The target is a polymerase nucleotidyl transferase domain-containing protein from the TACK group, possibly just one domain of it.

Target sequence: MEDAEIIRRRLRAREEAIRRVRSFAESLRGRYAVVLVGSYARGDFNVWSDVDVVVVGDFAGNPLERLKGIDAPPGFEIIPLTPAELVERALKRDPLALEVLSTGVVVRDDFGLVERLKALGFRR

Starting minibinder: MKEVEKEIEKAREILKENPDLLEEFEEKMEDVFEEIPDASDDDIIFLIDIFAAGLKEKLKERKQ

All structures and changes in binding here come from computation, not measurement.

Q: The first variant is E27R/D31L, both in the binder's second helix. Glu27 has no steady contact, and Asp31 only grazes the target's Leu91 and Lys92. What happens?

A: It ranks higher and becomes the parent. Arg27 forms a salt bridge with the target's Glu88, despite lying near the like-charged Lys92, and Leu31 packs against Leu91 and Lys92. The binder's Asp42 also gains a backbone hydrogen bond to the target's Arg116. Either the charge pairing or the added nonpolar contact could be responsible.

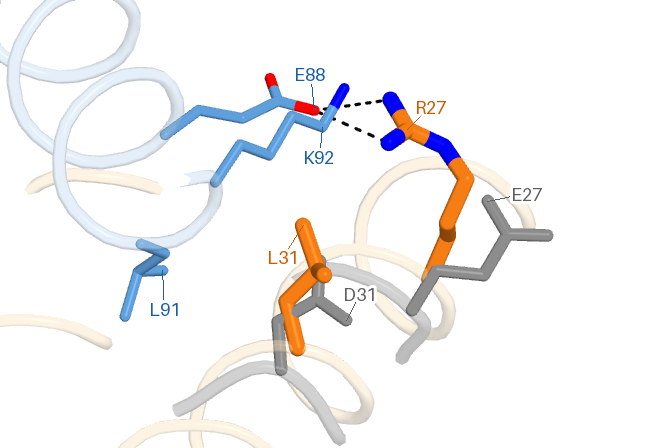
D31L and E27R beside the target's Glu88, Leu91 and Lys92, with old side chains gray, new ones orange and target residues blue. Here and below, any dashes link polar atoms that lie close in one sampled model; the description keeps to bonds found in a majority of the models.

Q: Glu35, in the second helix, rests on the target's Leu91 and pairs with its Arg93. Phe46, in the third, lies against the target's Leu113 and Arg116. How does E35T/F46E fare?

A: Predicted affinity falls sharply. Thr35 keeps only Leu91, Glu46 bridges to Arg116 but leaves Leu113, and Asp42's hydrogen bond goes. The new ion pair apparently cannot replace both an aromatic contact and the old bridge.

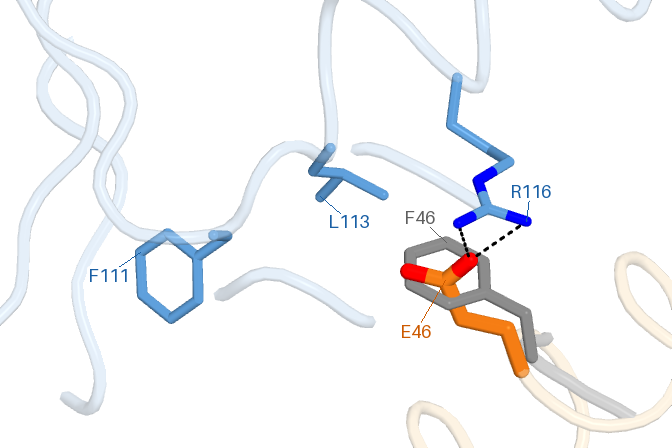
F46E with the target's Phe111, Leu113 and Arg116.

Q: What about K28R/L47E? Lys28, in the second helix, pairs with the target's Glu88, and Leu47, in the third, touches its Val87.

A: The variant ranks far lower and has no reliable bound structure. Arginine preserves the charge, so the likelier culprit is Glu47, which would bury a carboxylate against nonpolar surface.

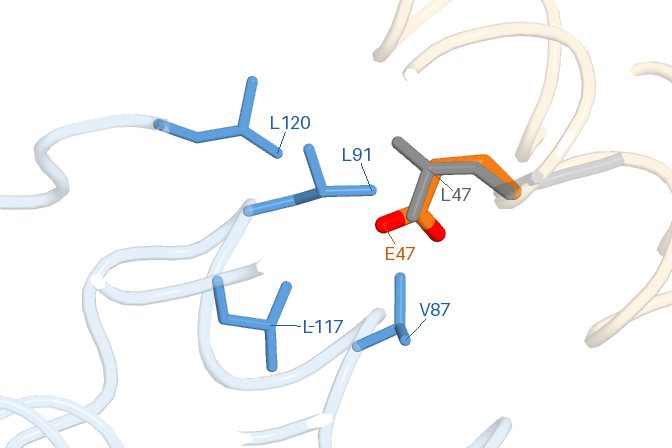
L47E, laid onto the parent's pose, with the target's Val87, Leu91, Leu117 and Leu120.

Q: In the third helix, Asp43 bridges to the target's Arg116 and touches its Leu120, while Phe51 covers its Ala84, Val87 and Leu91. What does D43Q/F51G do?

A: Predicted affinity drops steeply. Gln43 keeps Leu120 but loses the bridge, Gly51 makes no steady contact, and neighboring contacts shift. Losing the charge or the ring could each be costly, and glycine also tends to weaken helices.

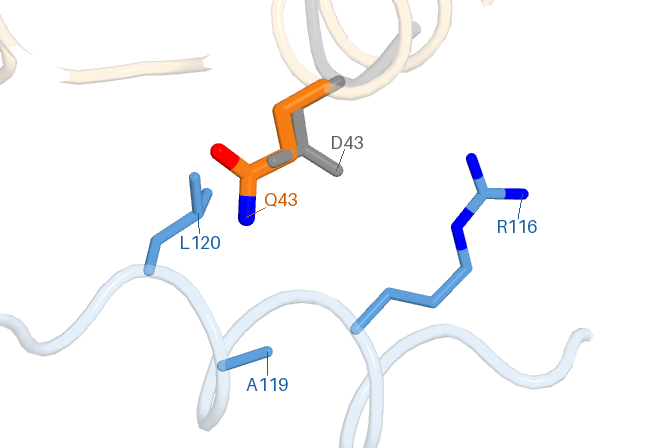
D43Q with the target's Arg116, Ala119 and Leu120.

Q: I8M/E35K changes a first-helix residue with no steady target contact and reverses the charge facing the target's Arg93. Does the ranking move?

A: It stays about level, and the parent is kept. Met8 remains out of contact, while Lys35 loses the bridge but still lies on the target's Leu91. In this parent, at least, the bridge seems dispensable.

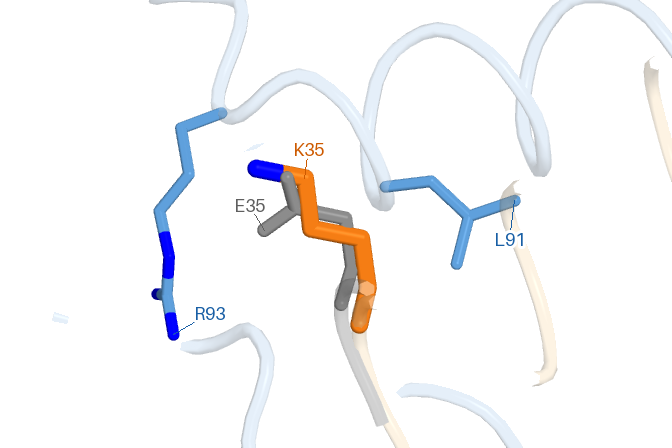
E35K with the target's Leu91 and Arg93.

Q: Val32, in the second helix, brushes the target's Leu91, and Ile36, in the following loop, packs against Leu91, Leu120 and Phe122. What comes of V32K/I36T?

A: This one ranks much lower. Lys32 finds no steady partner, and Thr36 retains Leu120 and Phe122 but not Leu91. More polar side chains probably cover this greasy patch poorly.

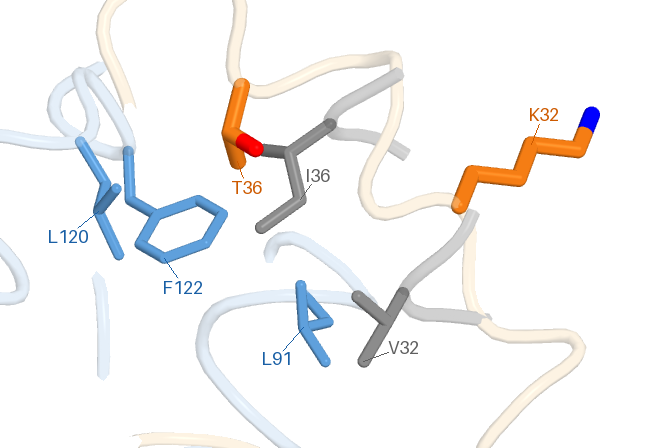
I36T and V32K with the target's Leu91, Leu120 and Phe122.

Q: D42Q/E61Q neutralizes two third-helix acids. Asp42 has the backbone hydrogen bond to the target's Arg116, and Glu61 skims the target's Ala60 and Gly61. What is the effect?

A: Predicted affinity hardly changes, so the parent stays. Gln42 only brushes Arg116, and Gln61 skims the same pair. Neither charge nor the hydrogen bond looks essential.

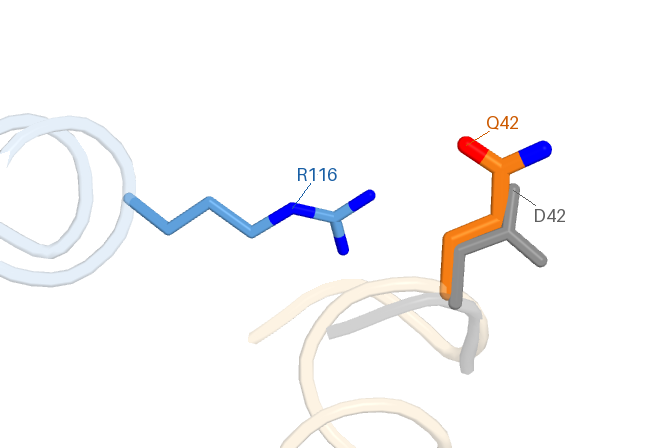
D42Q with the target's Arg116.

Q: And R27K/L47Q, where Arg27 pairs with the target's Glu88 and Leu47 contacts its Val87?

A: It ranks far below the parent, and no dependable pose emerges. Both polar replacements of Leu47 have now given this result, each alongside a conservative swap, which suggests that the position needs a hydrophobic side chain.

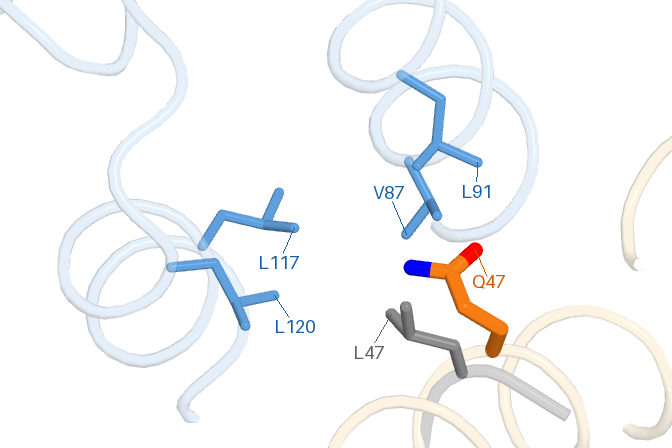
L47Q, laid onto the parent's pose, with the target's Val87, Leu91, Leu117 and Leu120.

Q: Glu35 and Asp43 bridge to the target's Arg93 and Arg116, respectively. Where does E35I/D43E land?

A: Predicted affinity falls a long way. Ile35 holds only the target's Leu91, while Glu43 keeps both Arg116 and Leu120. The binder's Ile36 loses the target's Phe122, and Asp42's hydrogen bond disappears. Perhaps the longer acid displaces its neighbors, though Ile35 may also contribute.

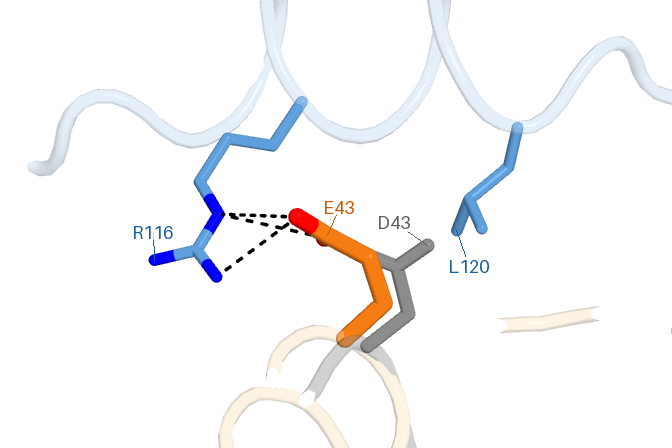
D43E with the target's Arg116 and Leu120.

Q: Those two acids also rest on the target's Leu91 and Leu120. What if both turn hydrophobic, in E35L/D43V?

A: The variant ranks far lower, with no trustworthy binding pose. Neither side chain can pair with an arginine, and nonpolar character presumably cannot make up for that.

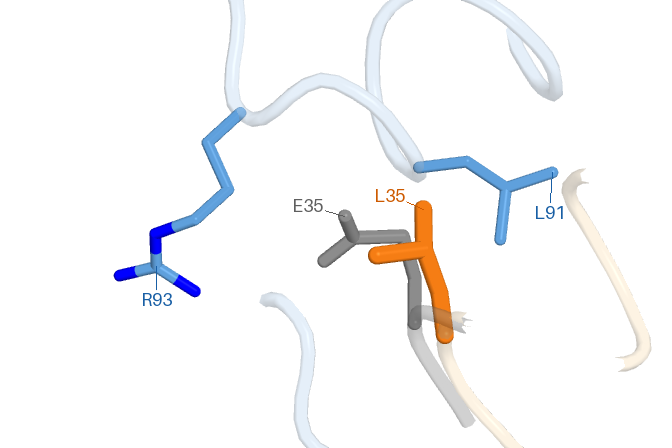
E35L with the target's Leu91 and Arg93.

Q: R27N/F46W alters the arginine paired with the target's Glu88 and the ring lying on its Leu113 and Arg116. What follows?

A: The ranking is essentially unchanged, and the parent remains. Asn27 has no steady contact, while Trp46 keeps both partners and adds the target's Leu117. Either both substitutions are tolerated or the larger ring offsets the lost bridge.

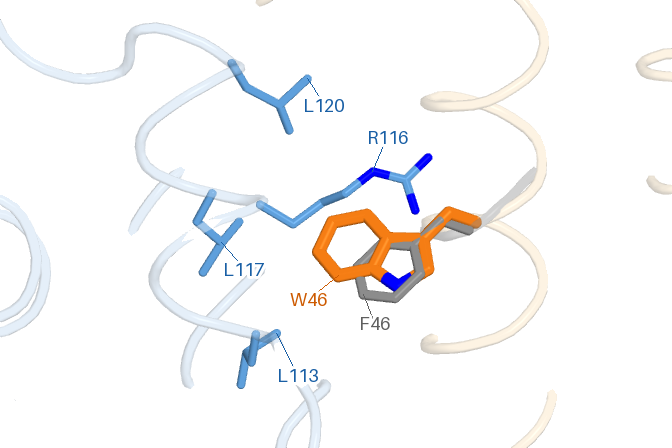
F46W with the target's Leu113, Arg116, Leu117 and Leu120.

Q: Leu31 sits on the target's Leu91 and Lys92, and Glu61 lightly touches its Ala60 and Gly61. How does L31I/E61D compare?

A: Predicted affinity falls heavily. Ile31 loses Lys92, Asp61 has no steady contact, and the binder's Val32 replaces Glu35 against Leu91. Since position 61 tolerated glutamine, isoleucine's branching near the backbone is the likelier problem.

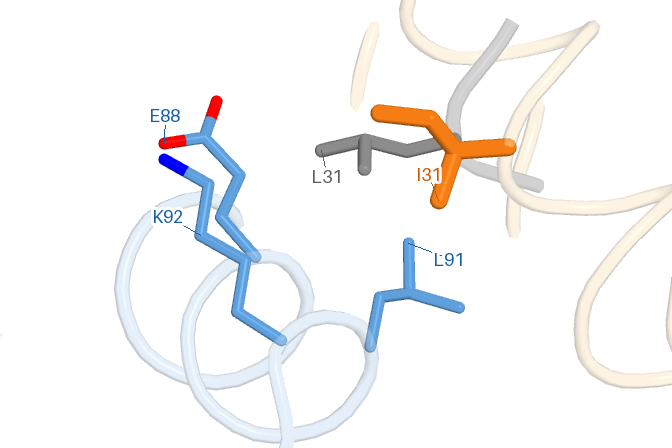
L31I with the target's Glu88, Leu91 and Lys92.

Q: Asp42 hydrogen-bonds to the target's Arg116, and Phe46 packs on that arginine and Leu113. What about D42P/F46Y?

A: It ranks lower. Tyr46 preserves the ring's contacts, while Pro42 only grazes Arg116. Glutamine lost the same hydrogen bond without evident cost, so proline's rigid backbone or tyrosine's hydroxyl may be responsible.

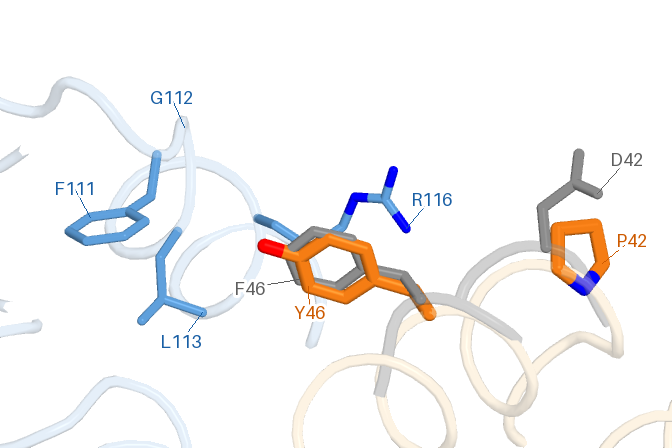
F46Y and D42P with the target's Phe111, Gly112, Leu113 and Arg116.

Q: Ala39, in the loop, just reaches the target's Leu120, and Gly54, in the third helix, has no steady contact. What does A39F/G54D bring?

A: Predicted affinity rises, and this becomes the parent. Phe39 packs against the target's Leu120 and Phe122, and Asp54 against its Ala84. The binder's Lys28 and Phe51 gain packing on the target's Glu88, while Ile36 and Leu47 lose contacts. The ring plausibly takes over the patch from Ile36, and replacing glycine may steady the helix.

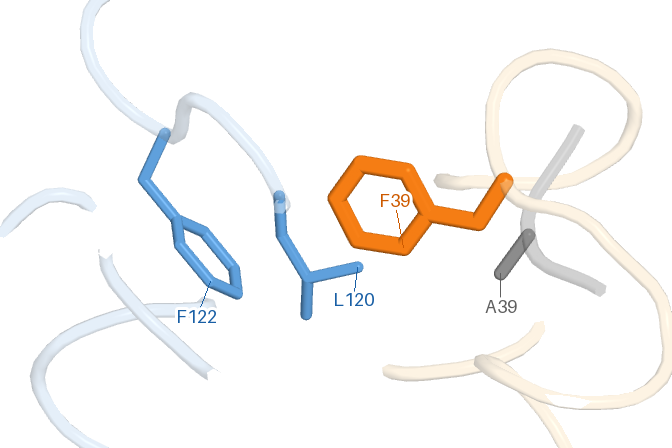
A39F with the target's Leu120 and Phe122.

Q: In this parent, Glu35 still contacts the target's Leu91 and Arg93, and Glu57, in the third helix, has no steady partner. How does E35K/E57R do?

A: It ranks much lower. Lys35 leaves Leu91 and sits close to the positive Arg93, while Arg57 brushes the target's Phe59 and Ala60. Lys35 was tolerated earlier, so any repulsion may depend on the new parent, and Arg57 could share the blame.

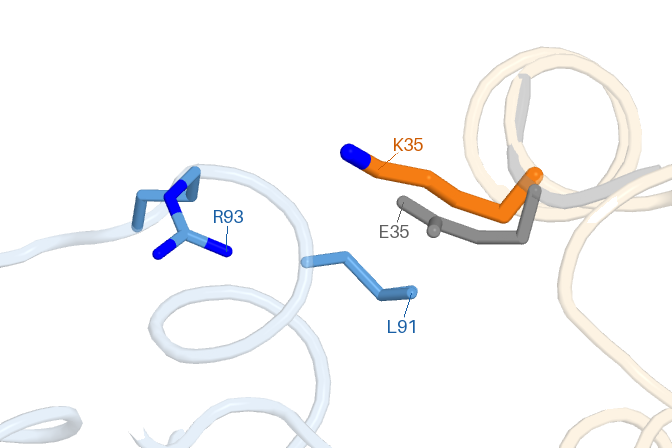
E35K with the target's Leu91 and Arg93.

Q: E35K/I36L again replaces the acid facing the target's Arg93, along with Ile36, which now lacks steady target contact. What results?

A: Predicted affinity drops sharply. Lys35 has no bridge and only skims the target's Leu91, and Leu36 stays out of contact. Suspicion falls on the lysine, common to this variant and the previous one.

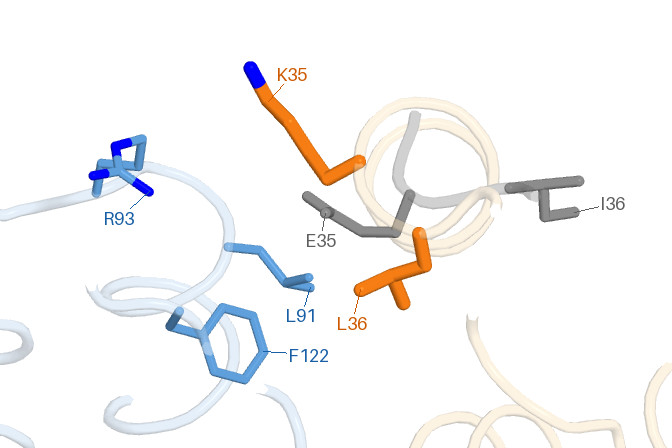
E35K and I36L with the target's Leu91, Arg93 and Phe122.

Q: What about I36L/D42E, which combines the same loop substitution with a longer acid at the hydrogen bond to the target's Arg116?

A: It ranks about even with the parent, which is retained. Leu36 again has no steady contact, and Glu42 keeps the bond. With Leu36 tolerated here, Lys35 probably caused the preceding fall.

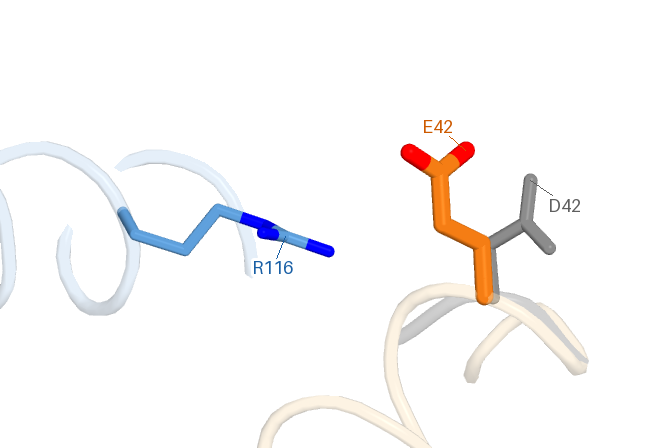
D42E with the target's Arg116.

Q: E35R/D43M replaces the acids paired with the target's Arg93 and Arg116. Where does it rank?

A: It ranks far lower. Arg35 hydrogen-bonds to the backbone of the target's Leu91 but lies near Arg93, and Met43 packs on the target's Arg116 and Leu120. The new contacts seemingly cannot offset two lost bridges and a meeting of like charges.

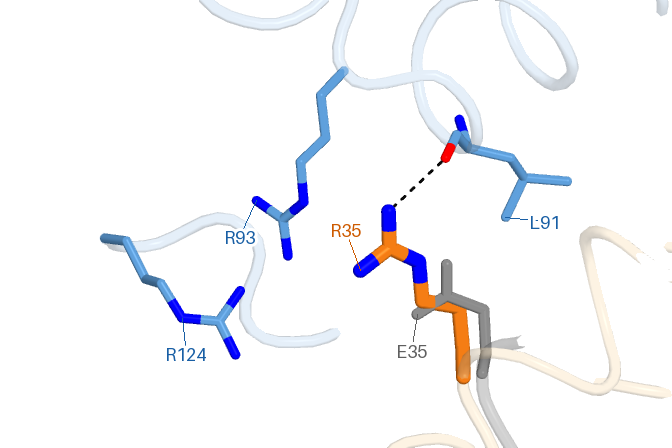
E35R with the target's Leu91, Arg93 and Arg124.

The best design carries E27R/D31L/A39F/G54D, ranks higher than the start and has a confidently predicted interface.

Final sequence: MKEVEKEIEKAREILKENPDLLEEFERKMELVFEEIPDFSDDDIIFLIDIFAADLKEKLKERKQ

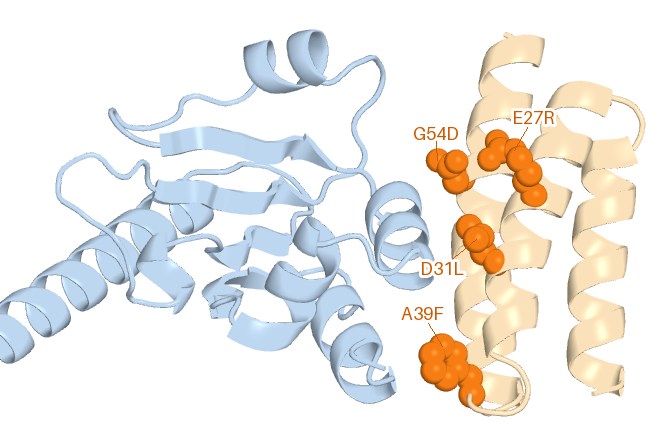
The final complex, with the target pale blue, the binder pale orange and the side chains that differ from the start as orange spheres.

Q: So what does this target want from a binder?

A: The predictions favor a hydrophobic center with matched charges around it, although paired substitutions leave individual credit uncertain. The binder's Leu31 covers the target's Leu91 and Lys92, Phe39 covers Leu120 and Phe122, and an aromatic ring at 46 covers Leu113 and Arg116. The binder's Ile50 and Phe51 sit over the target's Ala84 and Val87, with Asp54 alongside. Leucine is favored at 47, even without a steady contact in the final model.

For charge, the models favor the binder's Lys28 opposite the target's Glu88, Asp43 opposite Arg116 and, especially in the final design, Glu35 opposite Arg93. Binder positions 8, 27, 42 and 61 look more forgiving. The predictions argue against polar residues at 47, making 32 and 36 polar together, isoleucine at 31, losing the rings at 46 or 51, replacing Asp43 even with glutamate, and a positive charge at 35 in the final design.